Designing a minibinder against an EthD domain-containing protein

A lysine stands out on the helical surface of our target, an EthD domain-containing protein from leotiomyceta. Its hydrocarbon stem offers something to pack against, and its charged tip invites a salt bridge.

The target sequence: MESQQLLALTICGYKKSDISEEDYRHYMTKVHAPLVAGLMEKYGFVSWNMTHNTSATRPEMAKLYDPQFANVADYDAIVQIVFKDVDDFVRMKADPHFMKSVTPDHEKFADTKRSKYVTHLREE

The starting binder, 89 residues long: MEIKELIDRLEEAVKDNPELKTALAERIKKARENLNSNFESLYDLVDAAFDKAAKEVNEGILSEDAYDKIADIAEELGEAFEEERKKNQ

That lysine is target K42. Binder helix 3 runs past it and target E41, G38, L35, P34, K30 and H26. Helix 4 also meets K42, then continues past target H97, S101, V31, Y27 and D23. In each round, a script mutates the best design so far. All structures and binding effects here are computed estimates, which only experiments could confirm.

1. How does K55R stack up against the starting design? It is predicted to be roughly level. Binder K55, on helix 3, rests against target E41, and arginine keeps that contact while adding a salt bridge. An exposed ion pair competes with water, which may be why it earns so little. We keep the lysine.

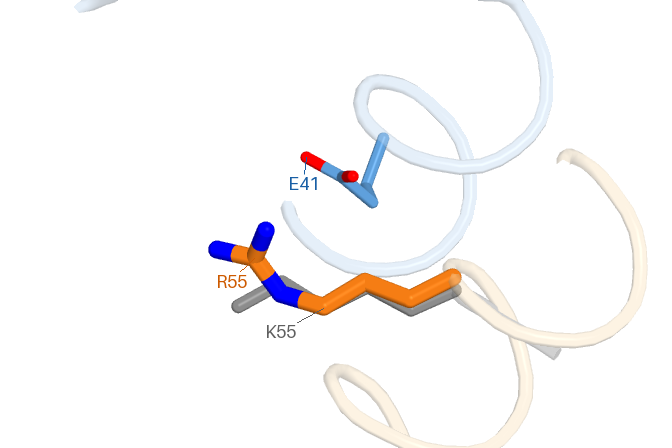
K55R beside target E41, with the old side chain gray, the new one orange and target residues blue. In every panel, a dashed line is a polar contact in that particular model; the description keeps to bonds found in a majority of the models.

2. If we make V57R, does binding suffer? Yes, predicted binding suffers badly. Binder V57, on helix 3, lies against target K42, and with arginine there no reliable complex emerges. Putting a long, positive side chain beside a lysine plausibly brings both crowding and repulsion. The valine stays.

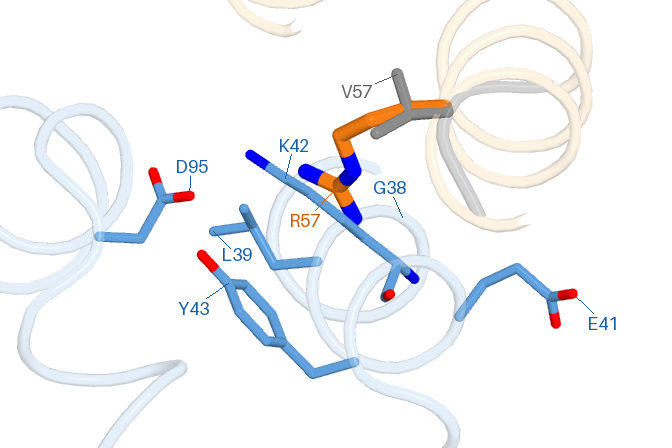
V57R overlaid on the earlier pose, near target G38, L39, E41 and K42.

3. Would ordering F50D give us a better binder? No, a far worse one, by prediction. The ring of F50, on helix 3, covers target P34 and L35, and the aspartate variant finds no convincing placement. These nonpolar neighbors offer a carboxylate nothing in exchange for the water it would shed, a likely reason for the loss. We discard it.

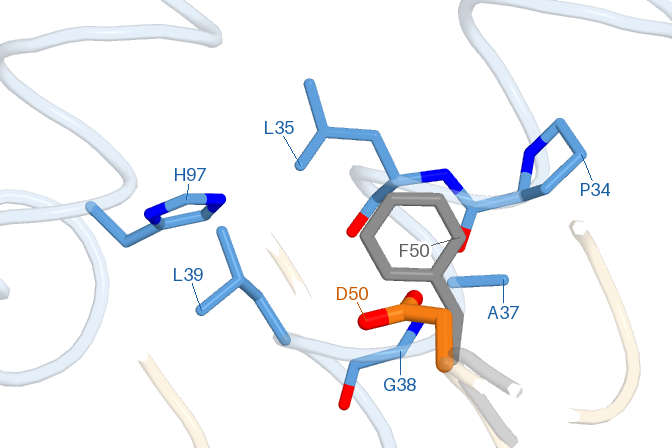
F50D overlaid on the earlier pose, near target P34, L35 and G38.

4. Would you expect A54Q/Y67L/E82T to loosen the binder's hold? Yes, the computed hold loosens sharply. Binder A54 sits against target G38, E41 and K42. On helix 4, Y67 leans on target L39 and K42, while E82 hydrogen-bonds to target H26 and touches Y27 and V31. With all three sites disturbed and no trustworthy structure, we cannot single out a cause, and we keep none of the mutations.

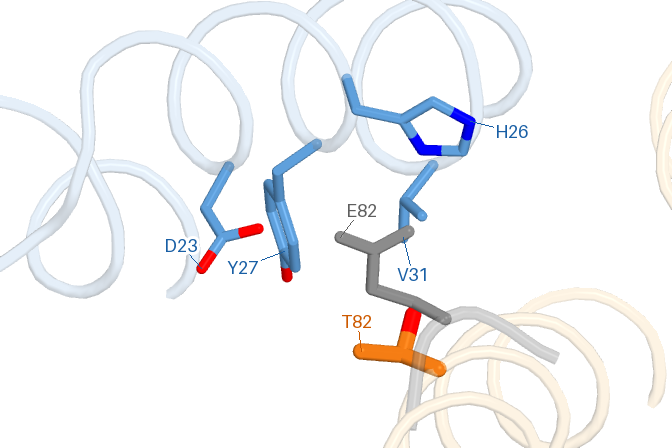
E82T overlaid on the earlier pose, near target D23, H26, Y27 and V31.

5. Where does E82D/K86F stand against the best design so far? Far behind in predicted binding. Aspartate keeps the charge of binder E82 but is one carbon shorter, so it may not reach target H26. Binder K86, one turn along helix 4, only grazes target D23, an unlikely partner for phenylalanine. The modelled complex is too uncertain to test either idea, and the pair is dropped.

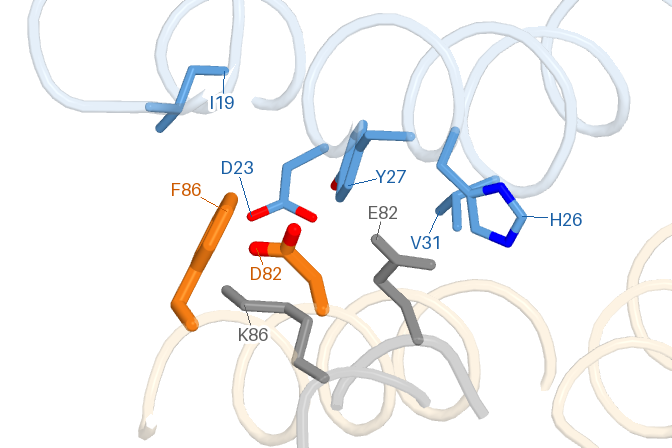
E82D/K86F near target D23, H26, Y27 and V31.

6. Does E64W/E79W/K86Y cost us binding? Yes, the predicted cost is heavy. On helix 4, E64 forms a salt bridge with target K42, E79 bonds to target Y27 and K108, and K86 is peripheral. Three bulky aromatics replace three charges, and no dependable pose remains. Lost ion pairs or crowding could be responsible. We still have the starting design.

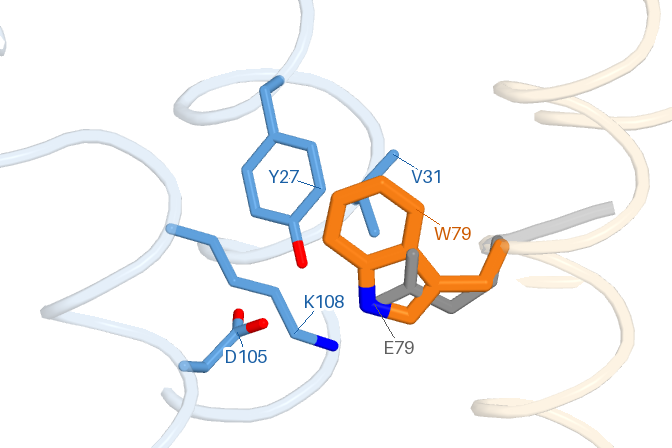
E79W overlaid on the earlier pose, near target Y27, V31, D105 and K108.

7. Would G78Q be a better binder to order? Yes, it is predicted to be better. Binder G78, on helix 4, hardly reaches target V31, whereas glutamine rests against it and hydrogen-bonds to its backbone. Filling that gap probably helps, as may removing a flexible glycine from a helix.

Elsewhere, binder N58 gains a bond to the backbone of target K42, and binder E75 picks up target L35 and H97. Binder D72 and E79 lose their hydrogen bonds to target H97 and Y27. We carry G78Q forward.

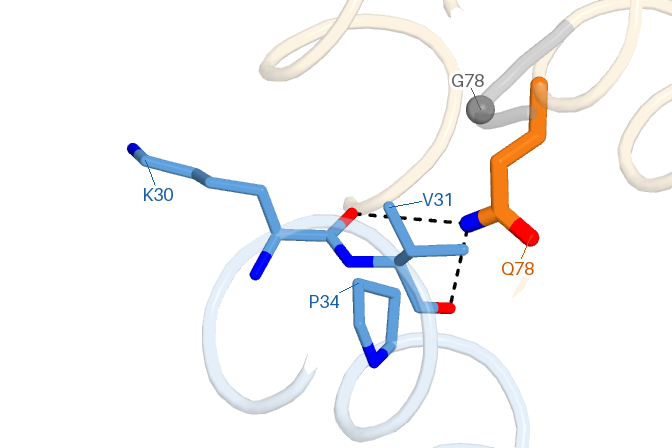
G78Q beside target K30, V31 and P34.

8. Should Y43R/E75Y/E82L weaken the grip? Yes, the modelled grip weakens greatly. Binder Y43, on helix 3, lies across target H26 and K30. Both it and binder E82 hydrogen-bond to H26, while binder E75 bonds to target H97 and S101. The variant has no credible docked structure. Changing two partners of H26 at once is a possible cause, though tyrosine's bulk at 75 could matter too. We set it aside.

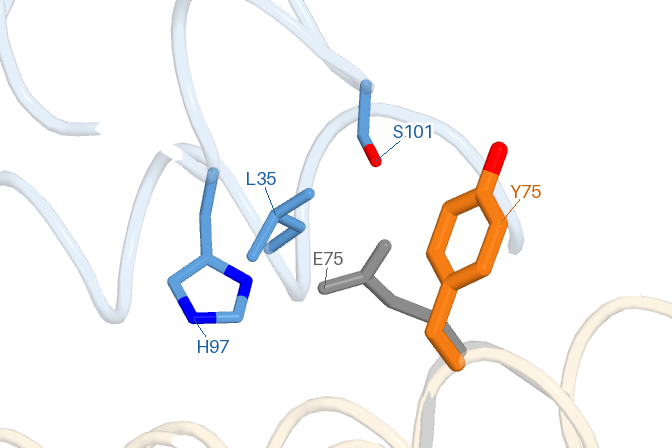
E75Y overlaid on the earlier pose, near target L35, H97 and S101.

9. How does D47S/F50Y/A71M compare with the best design so far? It comes out ahead in the prediction. Binder residue 47, on helix 3, only brushes target P34 before and after. Tyrosine at 50 preserves the ring against target P34 and L35. On helix 4, methionine takes over alanine's contact with target H97, and binder E75 now packs there too. Fuller coverage of that histidine may help, but the mutations share the credit, and all three go forward.

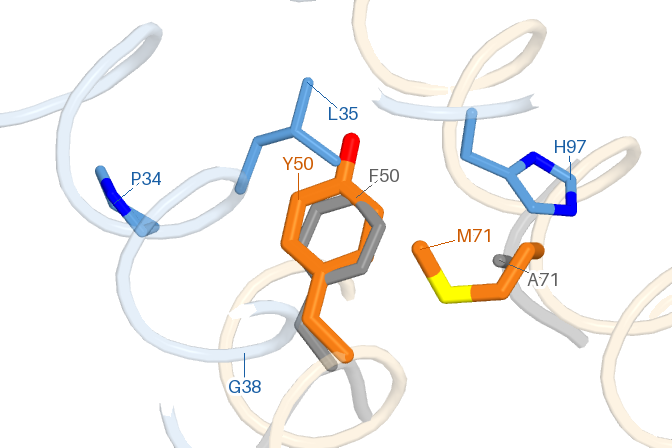
F50Y and A71M near target P34, L35, G38 and H97.

10. If we introduce D68N/E75D/Q89N, is binding harmed? Yes, the prediction is much worse. Binder D68, on helix 4, hydrogen-bonds to target H97, but asparagine makes no lasting contact. The shorter D75 keeps its bonds to target H97 and S101, yet loses its packing on H97 and a salt bridge to target K100. The binder's terminal residue loses a faint touch on target D23. Thinner contact around H97 is a reasonable suspect, and we decline the set.

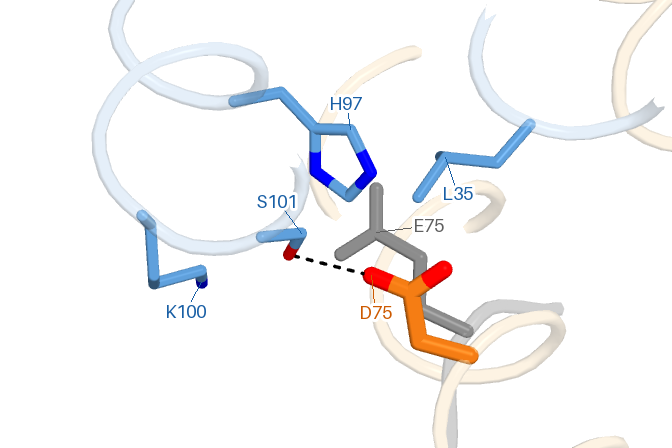
E75D near target L35, H97, K100 and S101.

11. Would ordering Y67N/E82D/R85K get us something better? No, something expected to bind far worse. Binder Y67 lies against target K42, while E82 and R85, farther along helix 4, both hydrogen-bond to target H26. Every replacement is shorter, and the variant cannot be placed with confidence. Even swaps that conserve charge may sacrifice reach, although Y67N could equally be responsible. Nothing is kept.

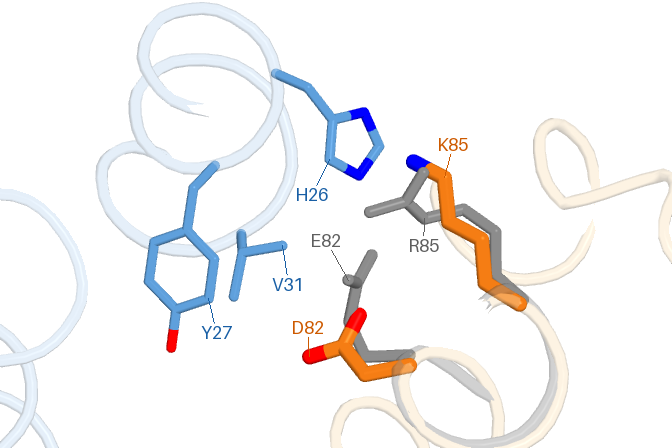
E82D/R85K overlaid on the earlier pose, near target H26, Y27 and V31.

12. Do you expect A54I to loosen the hold? Yes, it is predicted to loosen greatly. Alanine fits against target G38, E41 and K42, and isoleucine trades E41 for L39. Helix 4 gains some contacts, but on helix 3, K55 leaves target E41, V57 leaves target K42, and N58 loses its bond to the K42 backbone. The branched side chain seems to wedge the helices apart, so we retain alanine.

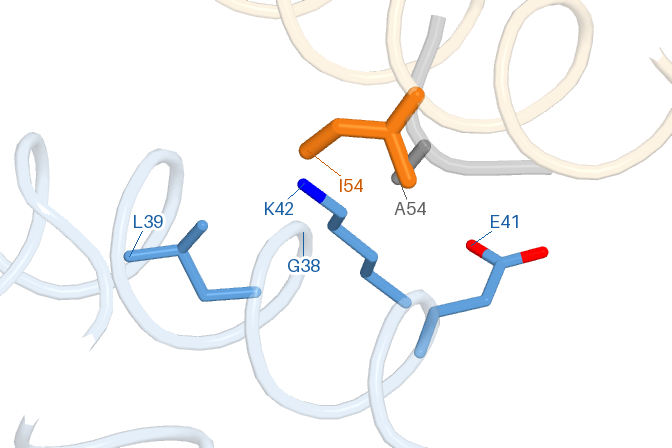
A54I against target G38, L39, E41 and K42.

13. How does Y43I/D68S/M71L measure up? Its predicted binding falls behind. Isoleucine at binder position 43 still touches target K30, but loses both the packing and the hydrogen bond that tyrosine gives target H26. Binder S68 and L71 maintain their contacts with target H97, and binder R85 gains a salt bridge to target D23. The missing tyrosine is the likeliest explanation, though it is not tested alone. We pass on all three.

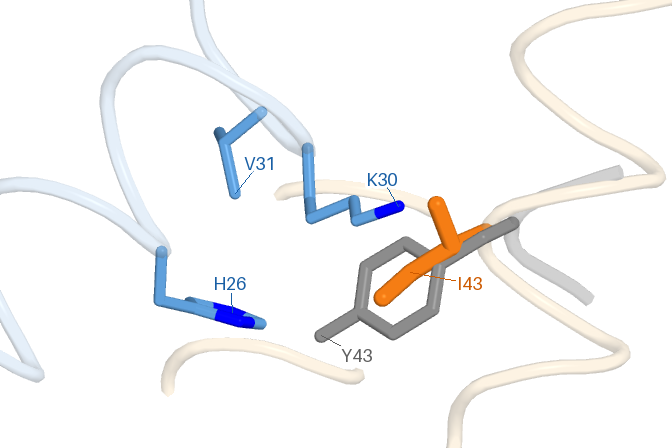
Y43I near target H26, K30 and V31.

14. Does binding suffer with M71Q? No, it is predicted to hold about steady. Glutamine rests on target H97 as methionine does, although binder E75 stops packing there. The two side chains are similar in length, suggesting that this partly polar spot has no special need for methionine. With no clear gain, M71 stays.

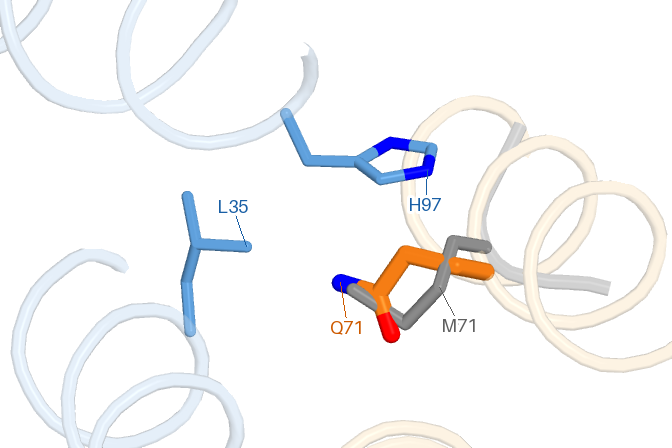
M71Q beside target L35 and H97.

15. Is N38P/A54I/Y67L a better binder to order? No, it is computed to be far worse. Binder N38 sits in a loop with no steady hold on the target, while A54 and Y67 both touch target K42. No reliable complex forms in the model. A54I alone is already damaging in round 12, so we learn little about the proline or leucine, and keep none of them.

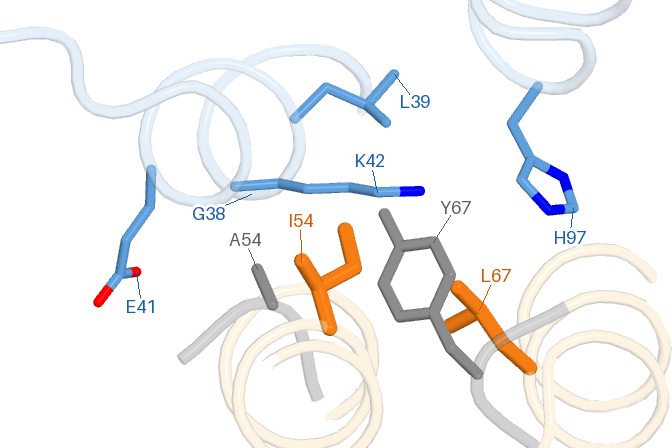
A54I and Y67L near target G38, L39, E41, K42 and H97.

16. Will E75I/F81I loosen the binder's hold? No, the predicted hold tightens. Binder E75 gives up hydrogen bonds to target H97 and S101 and its salt bridge to target K100, and isoleucine instead nestles against L35, H97 and S101. Binder D72 takes over from D68 in hydrogen-bonding to H97, while losing its own bridge to K100.

A compact nonpolar group may suit this spot because it covers the leucine without burying a charge. Binder position 81 has no steady target contact either way, but could act through the fold, so the credit remains shared. Both mutations go forward.

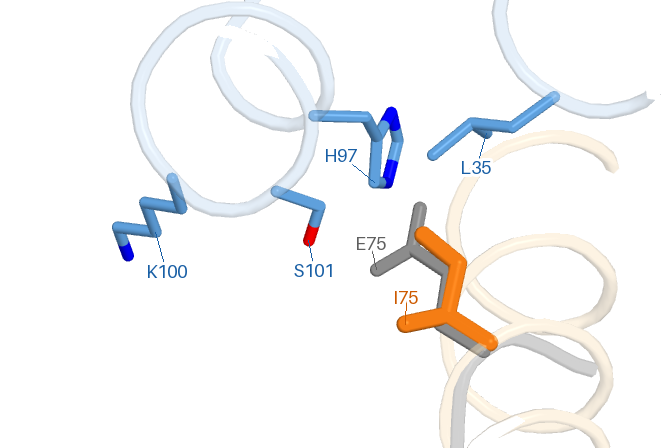
E75I near target L35, H97, K100 and S101.

17. Where does Y50I/E82T/Q89K land against the best design so far? Behind it, according to the prediction. Binder I50 only skims target P34 and L35, which tyrosine covers. Binder T82 loses the hydrogen bond to target H26 and scarcely reaches V31, and binder Y43 loses its bond to H26 too. A new salt bridge from binder K89 to target D23 apparently cannot compensate. We leave these behind.

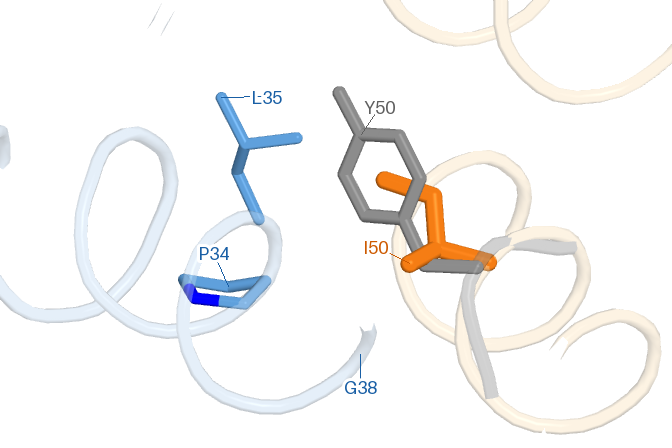
Y50I near target P34, L35 and G38.

18. With A54T/V57I/N58D, does binding suffer? Yes, predicted binding drops steeply. Binder T54 still touches target E41 and K42, but I57 loses contact with K42. Binder N58 hydrogen-bonds to the backbone of both target residues, whereas aspartate loses those bonds and puts a negative charge near E41. The salt bridge from binder E64 to K42 also disappears. Together these changes seem to undo the fit around the lysine, and we reject them.

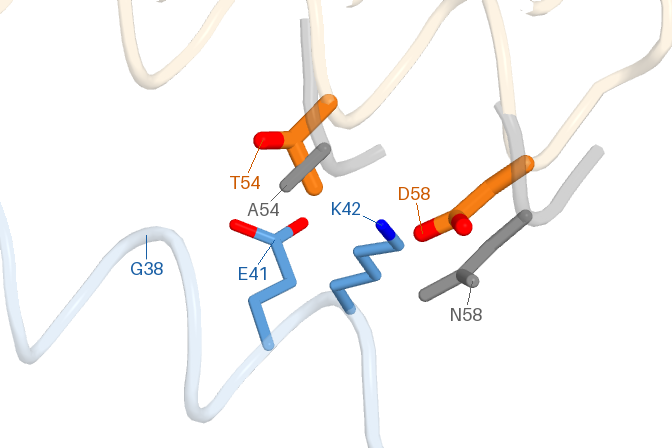
A54T and N58D near target G38, E41 and K42.

The best design overall comes from round 16. It carries D47S/F50Y/A71M/E75I/G78Q/F81I, has a confidently modelled interface, and is predicted to bind far better than the start.

Its sequence: MEIKELIDRLEEAVKDNPELKTALAERIKKARENLNSNFESLYDLVSAAYDKAAKEVNEGILSEDAYDKIMDIAIELQEAIEEERKKNQ

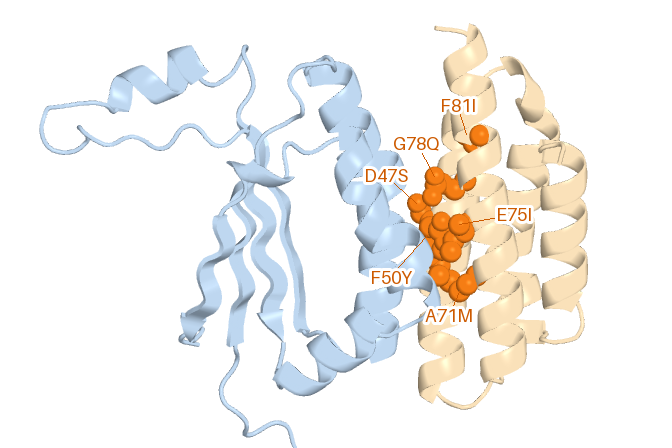
The final complex, with the target pale blue, the binder pale orange and side chains that differ from the start as orange spheres.

So what does this target want? Around target E41 and K42, the predictions favor a close fit, with a small alanine at binder position 54, valine at 57, asparagine at 58 to bond with the backbone, tyrosine at 67 and glutamate at 64 for the salt bridge. In the middle, they favor an aromatic ring at 50 over target P34 and L35, and glutamine at 78 against target V31. Beside target H97, they accept methionine or glutamine at 71 and favor isoleucine at 75, tested only together with F81I. At target H26, they favor keeping the long hydrogen-bonding side chains of binder Y43, E82 and R85, though that evidence comes from combined mutations.

They argue against bulk at binder position 54, arginine at 57, aspartate at 50 and, less directly, an acid at 58 or shortened partners for target H26. An extra salt bridge at the edge brings little predicted benefit compared with a close fit across the middle of the site.